Q: The target is an archaeal DUF1805 domain-containing protein: MKTQTISLEKGKVTGYCIDLGKAPLLIIQAKKGYVMCGYLNMNAANKIGDIAGKVTGVKTFDEMLNAGVVEVSENAKLTGLTQGMNVKDFLNVLL

The starting antibody Fv, numbered sequentially along each chain, is: VH: EVQLVQSGAEVKKPGESLKISCKGSGYTSTNLVIGWVRQMPGKGLEWMGIISVADSFTRYSPSFQGQVTISADKSITTAYLQWSSLKASDTAMYYCARRMPYPVFGGYDLWGQGTLVTVSS VL: DIVMTQTPLSSPVTLGQPASISCRSSQSLLSSNGANYLSWLQQRPGQPPRLLIYEASNRFSGVPDRFSGSGAGTDFTLKISRVEAEDVGVYYCMQSRSWPFTFGGGTKVEIK

Here is the predicted structure of the unmutated complex.
Amino acid sequence: MKTQTISLEKGKVTGYCIDLGKAPLLIIQAKKGYVMCGYLNMNAANKIGDIAGKVTGVKTFDEMLNAGVVEVSENAKLTGLTQGMNVKDFLNVLL
Amino acid sequence: EVQLVQSGAEVKKPGESLKISCKGSGYTSTNLVIGWVRQMPGKGLEWMGIISVADSFTRYSPSFQGQVTISADKSITTAYLQWSSLKASDTAMYYCARRMPYPVFGGYDLWGQGTLVTVSS
Amino acid sequence: DIVMTQTPLSSPVTLGQPASISCRSSQSLLSSNGANYLSWLQQRPGQPPRLLIYEASNRFSGVPDRFSGSGAGTDFTLKISRVEAEDVGVYYCMQSRSWPFTFGGGTKVEIK
Repeated sequence: MKTQTISLEKGKVTGYCIDLGKAPLLIIQAKKGYVMCGYLNMNAANKIGDIAGKVTGVKTFDEMLNAGVVEVSENAKLTGLTQGMNVKDFLNVLL
Repeated sequence: EVQLVQSGAEVKKPGESLKISCKGSGYTSTNLVIGWVRQMPGKGLEWMGIISVADSFTRYSPSFQGQVTISADKSITTAYLQWSSLKASDTAMYYCARRMPYPVFGGYDLWGQGTLVTVSS
Repeated sequence: DIVMTQTPLSSPVTLGQPASISCRSSQSLLSSNGANYLSWLQQRPGQPPRLLIYEASNRFSGVPDRFSGSGAGTDFTLKISRVEAEDVGVYYCMQSRSWPFTFGGGTKVEIK
């Protein structure tokens, strides 16, 4: 598992990457929530009550950070986070 | 400056419908999350529910689930509270409040002026 | 539902003297990220509520420094170090840790 500390405008987040062979499993975690790749299930995040965003089609932390969020968990919606936000902006709100 | 402006006071009879509004004024670039709070005459505050105006996702207090409808119109940055059939016990002051956008989970940092609803025969 | 219990129900105070309001929750308001999701609100007579304190101890912008919040978990306190005439009103705690959000029953602060 590869771990990376990433500096954003409002603080630091932690990236996690597991190489699964054809595409990596990617997560970037902030203090109050996270962004996940297409391997992870938003329905599960909603059942747990997580503050989560999802992106697809990314293979690196840099690609993830520059992507737009395509799905947002129910509890994330009720903090004001929305589909289409840039991942950096999404994570900065959660620091 | 951002403000929440509520619709004016209402005097109604039991069985009538009502829809009151809460509009974000001076608000152009941030997503608005609005809670509705009831205050019965001489009583404390009661949380009724919450809505994300951008996507209309809602949650209700169990005490108000099925009793009211919370909705939004994102094109005019407005949340609504609606009754299909008012009861005398709905007589109260109704506040809308914005959930603090940063830091998240902070509480309600901006409040509307209130809408007095009076339901009497 | 998390039950929020405030004491006292009424707090008559002499101008310039301190006031202290207690709020207890039936479940912990502490999140795994270390924050306590407890707010304090002030409602002056005839006015809507306003935010004083968020996350148990953070004073909201524009709130005088005579207001302070403390506590964690299930026990929280709002203090007014020197009560002024403008501080008359009802004070509420509110939890935002779990759905549904819930308020305490309120504490009336008045000048004696």

A: Every structure here, and every gain, loss or lack of change, is computed rather than measured.

Q: What happens with heavy Phe57Leu, heavy Arg59Phe and light Tyr37Ser together?

A: The mutant ranks far worse than its parent, the starting design. In the parent, heavy Phe57 in CDR-H2 lies against target Glu74, Lys77 and Leu78. Heavy Arg59 forms a salt bridge with target Glu74 and a hydrogen bond to Asn75, while light Tyr37 grazes target Lys32. The mutant has no reliable pose, so the damage cannot be traced to one mutation.

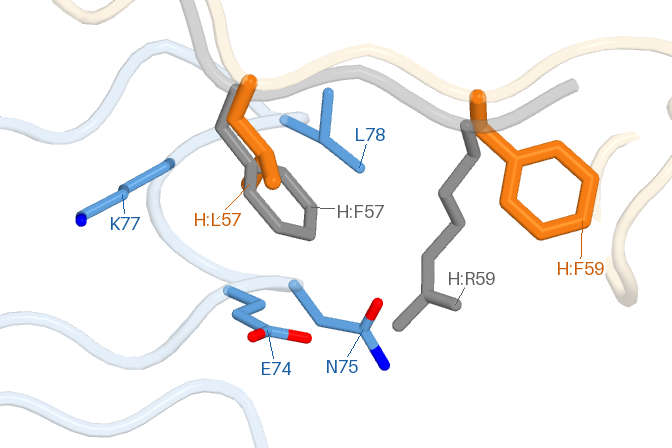
Heavy Phe57Leu and Arg59Phe beside target Glu74, Asn75, Lys77 and Leu78, with old side chains gray, new ones orange and target residues blue. Throughout, dashed lines are the polar contacts of just the one model drawn; the description keeps to bonds found in a majority of the models.

Q: What about heavy Ile51Gln, heavy Phe57Gly and light Glu55Tyr?

A: They underperform badly in silico, leaving the binding geometry uncertain. Heavy Ile51 only brushes target Leu78, but glycine removes the packing side chain at heavy 57, and tyrosine cannot reproduce light Glu55's salt bridge with target Lys32. Either loss could matter.

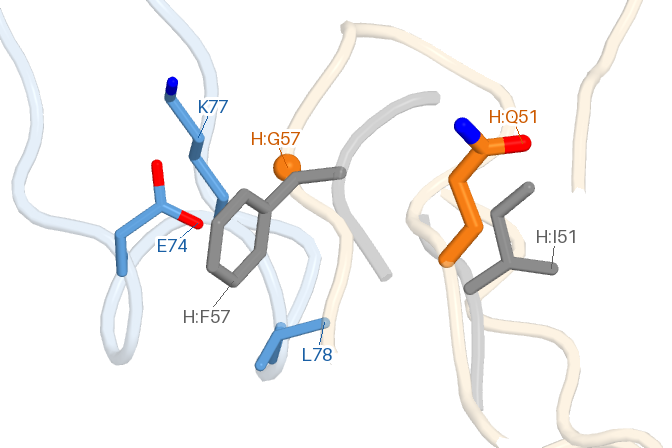
Heavy Phe57Gly and Ile51Gln with target Glu74, Lys77 and Leu78.

Q: And heavy Phe57Asp, heavy Val104Trp and light Asn33Asp?

A: This mutant ranks far lower and cannot be placed with confidence. In the parent, heavy Val104 in CDR-H3 contacts target Lys32 and Thr79, and light Asn33 meets target Lys31. Tryptophan may be too bulky, and heavy Asp57 may repel target Glu74, but neither effect is isolated.

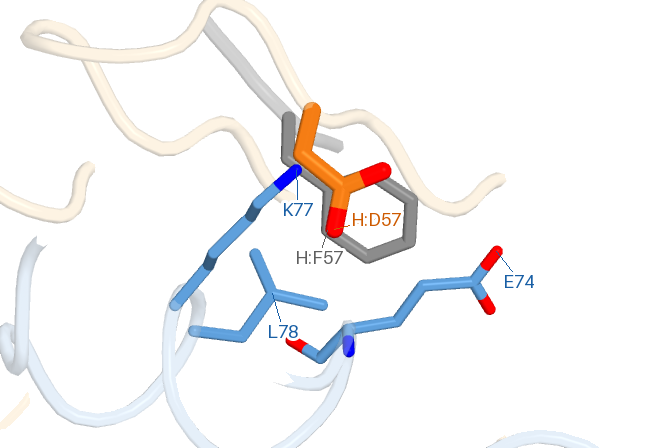
Heavy Phe57Asp near target Glu74, Lys77 and Leu78.

Q: How does heavy Val33Leu fare alone?

A: The modelled interaction gets much weaker, and no dependable pose emerges. The CDR-H1 valine rests on target Leu78. Leucine is also hydrophobic but longer and differently branched, which suggests a tight fit here.

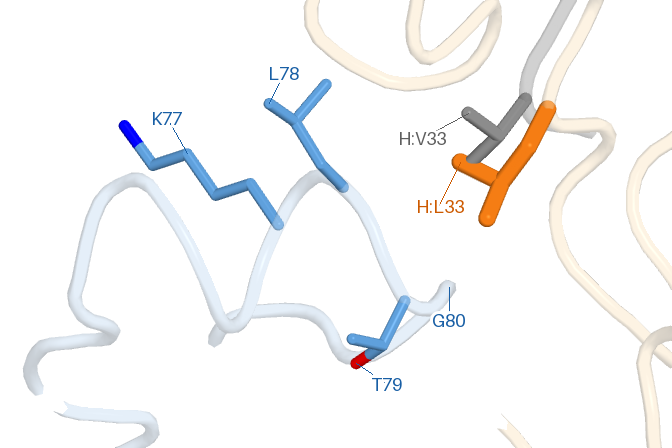
Heavy Val33Leu with target Lys77 through Gly80.

Q: What do heavy Ser52Tyr, Asp55Trp and Arg99Tyr do?

A: Together they rank far worse. In the parent, heavy Ser52 and Asp55 sit by target Lys77, and heavy Arg99 hydrogen-bonds to the backbone of target Leu78. Three aromatic rings may crowd this helix, though there is no trustworthy pose to show it.

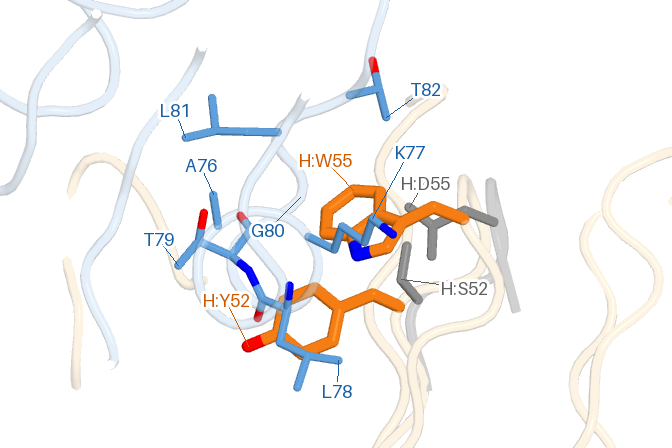
Heavy Asp55Trp and Ser52Tyr, overlaid on the parent's pose, with target Ala76 through Thr82.

Q: What about heavy Arg59Lys?

A: It ranks about the same, and the parent is retained. Lysine keeps the contact with target Leu78 but loses the salt bridge to Glu74 and the hydrogen bond to Asn75. Those polar contacts appear to add little.

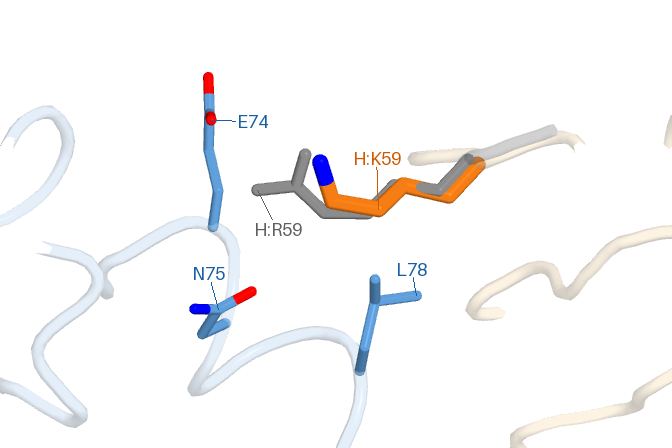
Heavy Arg59Lys beside target Glu74, Asn75 and Leu78.

Q: And heavy Arg99Glu?

A: It ranks far lower. The hydrogen bond to target Leu78 goes, and glutamate finds no lasting contact. Elsewhere in CDR-H3, heavy Tyr102 leaves target Lys10, heavy Val104 loses its backbone hydrogen bond to target Lys32, and heavy Phe105 trades target Lys32 for Asn75. A negative charge near the target's backbone carbonyls may unsettle the loop.

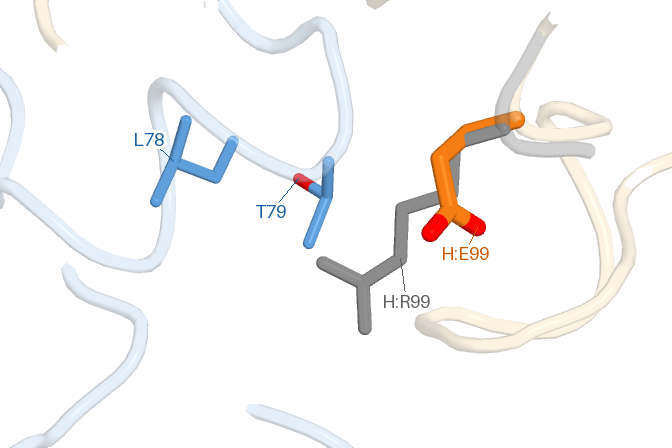
Heavy Arg99Glu with target Leu78 and Thr79.

Q: How does light Glu55Asp compare?

A: It underperforms the parent in silico. The CDR-L2 salt bridge with target Lys32 disappears, as does heavy Val104's packing against that lysine. Aspartate keeps the charge but is one carbon shorter, so reach probably matters.

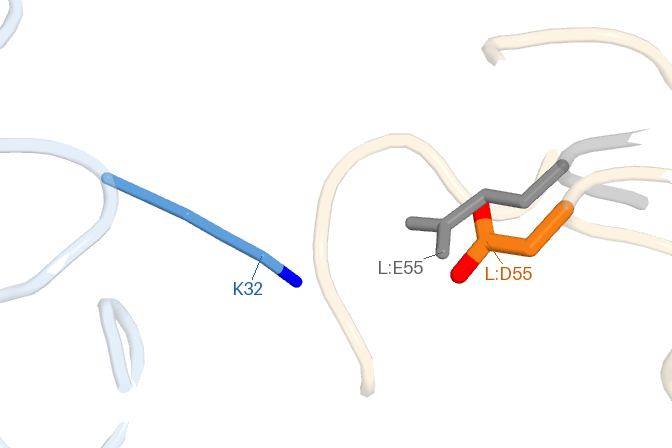
Light Glu55Asp and target Lys32.

Q: What comes of heavy Phe57Met?

A: The mutant ranks better and becomes the parent. Methionine touches target Glu74, Lys77 and Leu78 just as phenylalanine does, so the contacts alone don't explain the gain. A flexible hydrophobic chain may follow the helix surface more closely than a rigid ring.

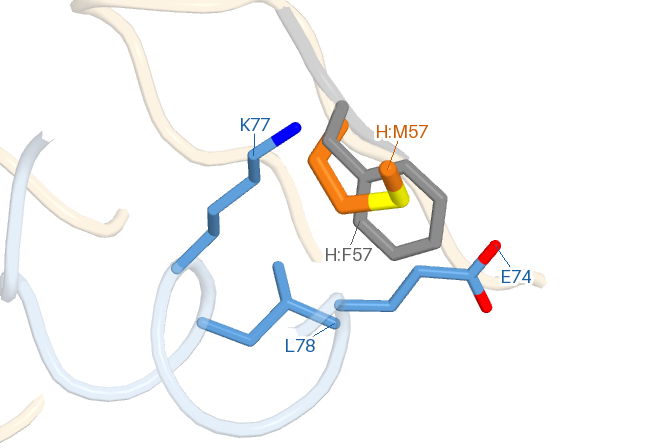
Heavy Phe57Met beside target Glu74, Lys77 and Leu78.

Q: And heavy Val33Asp?

A: It ranks far worse than the new parent, with no reliable placement. Aspartate would put a charge where valine covers target Leu78, probably at a high cost in shedding water. Neither leucine nor aspartate substitutes for this valine.

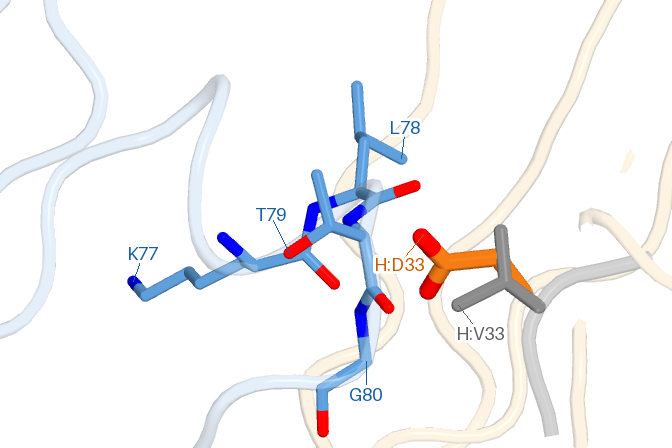
Heavy Val33Asp, overlaid on the parent's pose, with target Lys77 through Gly80.

Q: What about heavy Ile50Leu, heavy Ile51Tyr and light Tyr37Glu?

A: The modelled interaction gets far weaker, and the pose is unresolved. Heavy Ile50 presses on target Leu78 in the parent, while the other two residues make only marginal contact. Reshaping the surroundings of that leucine may be costly, but the three effects cannot be separated.

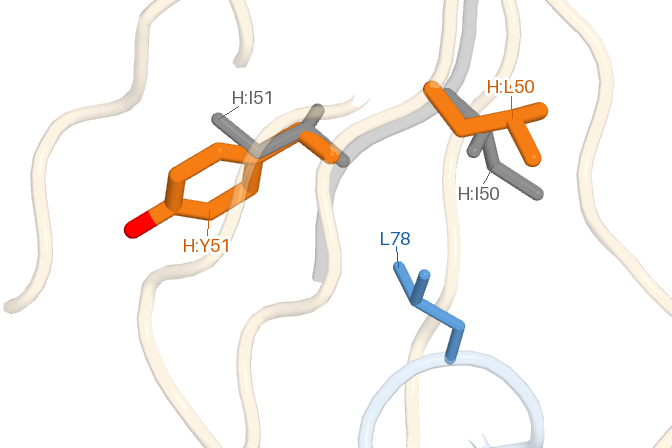
Heavy Ile50Leu and Ile51Tyr, overlaid on the parent's pose, with target Leu78.

Q: How do heavy Ser52Tyr, heavy Pro103Gly and light Asn33Asp fare?

A: They rank far lower, despite added contacts. Heavy Tyr52 lies against target Lys77, heavy Asp55 gains a salt bridge to it, and light Asp33 reaches target Lys32 as well as Lys31. Meanwhile, heavy Tyr102 swaps target Lys10 for Leu81, and heavy Val104 loses its hydrogen bond. A rearranged CDR-H3 may outweigh the gains.

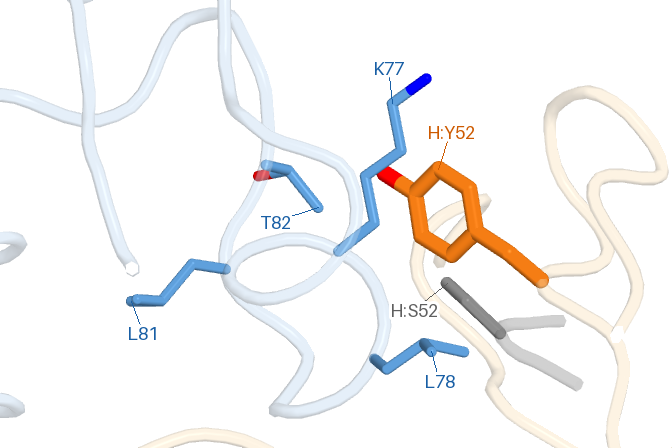
Heavy Ser52Tyr with target Lys77, Leu78, Leu81 and Thr82.

Q: What does light Ala35Asp do?

A: It outperforms the parent in silico and is carried forward. The CDR-L1 alanine has no consistent target contact, whereas aspartate forms salt bridges with both target Lys31 and Lys32. Pairing an acid with this positively charged loop is the likely benefit.

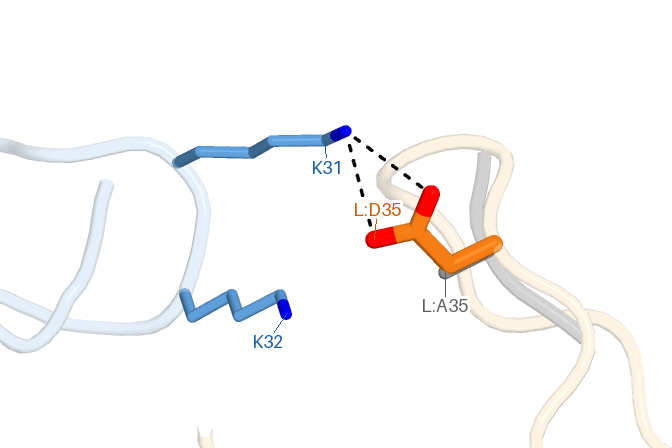
Light Ala35Asp beside target Lys31 and Lys32.

Q: And heavy Pro103Gly by itself?

A: The modelled interaction gets weaker. Proline only skims target Lys32, yet with glycine its neighbours lose contacts: heavy Tyr102's hydrogen bond to the backbone of target Leu95, heavy Val104's to target Lys32, and heavy Phe105's packing against target Ile51. Proline's rigidity probably holds CDR-H3 in shape.

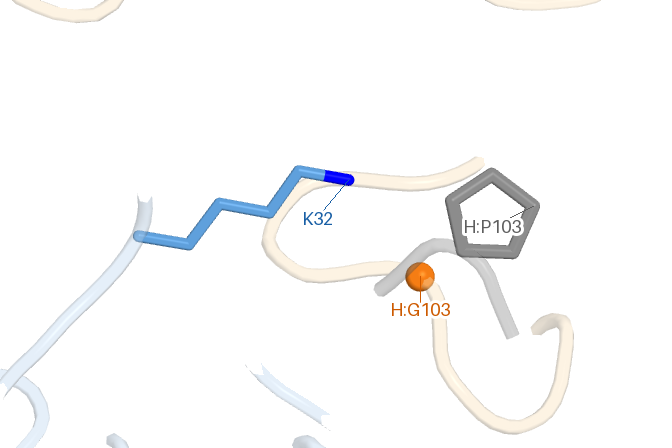
Heavy Pro103Gly and target Lys32.

Q: What about light Asn33Asp by itself?

A: The ranking is essentially unchanged, so the parent stays. Aspartate keeps the contact with target Lys31 and adds a salt bridge to Lys32, which also gains a hydrogen bond from light Tyr37. Heavy Val104 loses its hydrogen bond to the same lysine, so the changes may cancel.

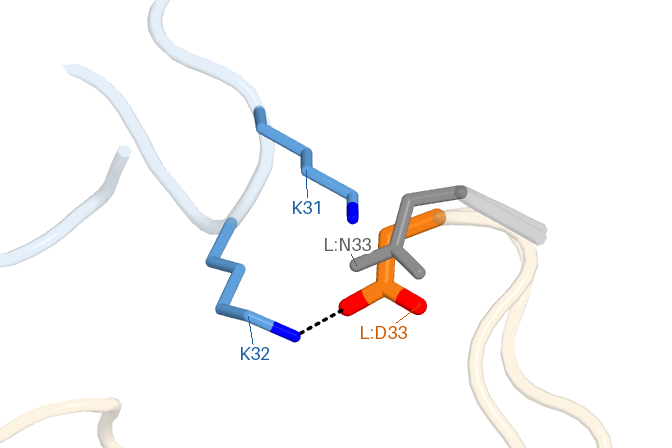
Light Asn33Asp near target Lys31 and Lys32.

Q: What if light Asn33Asp comes with heavy Arg99Leu and Gly106Ala?

A: That mutant ranks higher and replaces the parent. Light Asp33 again pairs with target Lys32. Heavy Leu99 only grazes target Leu78, giving up arginine's hydrogen bond, and heavy Ala106, like glycine, makes no stable contact. Heavy Arg59 and Phe105 gain packing against target Leu78, and heavy Val104 against target Leu94, while target Lys32 loses heavy Val104's hydrogen bond and heavy Phe105's contact.

Since light Asn33Asp alone is neutral, the heavy mutations probably contribute, though neither is isolated. The result also suggests that heavy Arg99Glu suffers from its charge more than from the missing hydrogen bond.

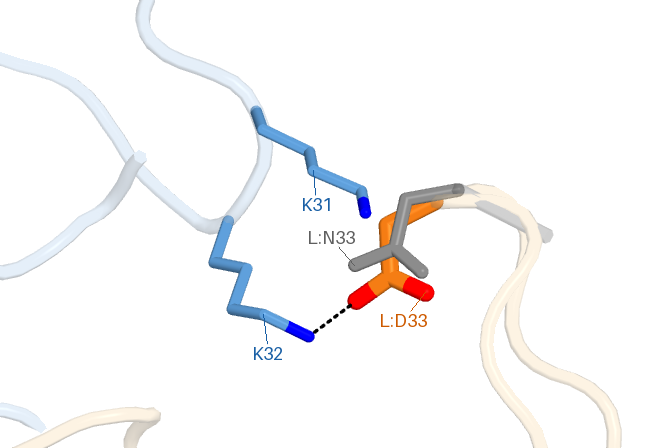
Light Asn33Asp with target Lys31 and Lys32.

Q: Which design is best overall?

A: It carries heavy Phe57Met, Arg99Leu and Gly106Ala with light Asn33Asp and Ala35Asp, has a confidently predicted interface, and ranks far better than the start: VH: EVQLVQSGAEVKKPGESLKISCKGSGYTSTNLVIGWVRQMPGKGLEWMGIISVADSMTRYSPSFQGQVTISADKSITTAYLQWSSLKASDTAMYYCARLMPYPVFAGYDLWGQGTLVTVSS VL: DIVMTQTPLSSPVTLGQPASISCRSSQSLLSSDGDNYLSWLQQRPGQPPRLLIYEASNRFSGVPDRFSGSGAGTDFTLKISRVEAEDVGVYYCMQSRSWPFTFGGGTKVEIK

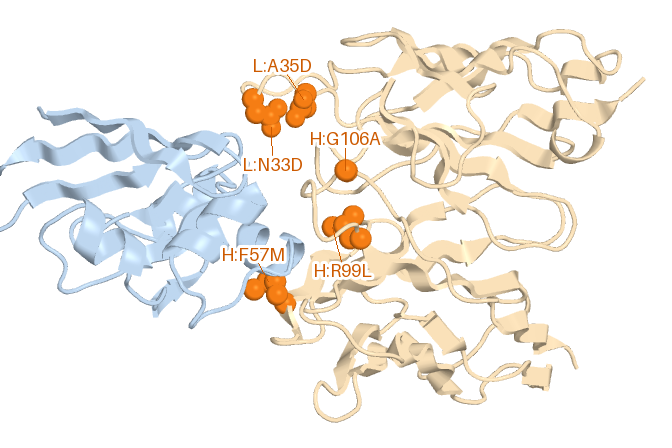
The final complex, with the target pale blue, the binder pale orange and side chains that differ from the start as orange spheres.

Q: What does this target want from a binder?

A: The predictions favor a snug hydrophobic surround for target Leu78, built from heavy Val33, Ile50, Met57 and Phe105 and light Trp99. Heavy 59 takes arginine or lysine, and heavy 99 accepts leucine, at least in the final combination. Heavy Tyr102 and Val104 extend the packing to target Val93, Leu94 and Leu95, probably braced by heavy Pro103. At target Lys31 and Lys32, the predictions favor acids that can reach, especially light Asp35 and Glu55, with light Asp33 adding little alone.

They disfavor a larger or charged residue at heavy 33, an acid at heavy 99, glycine at heavy 103 and a shorter acid at light 55. New aromatic residues in CDR-H2 also look risky, though that evidence comes only from combined mutations.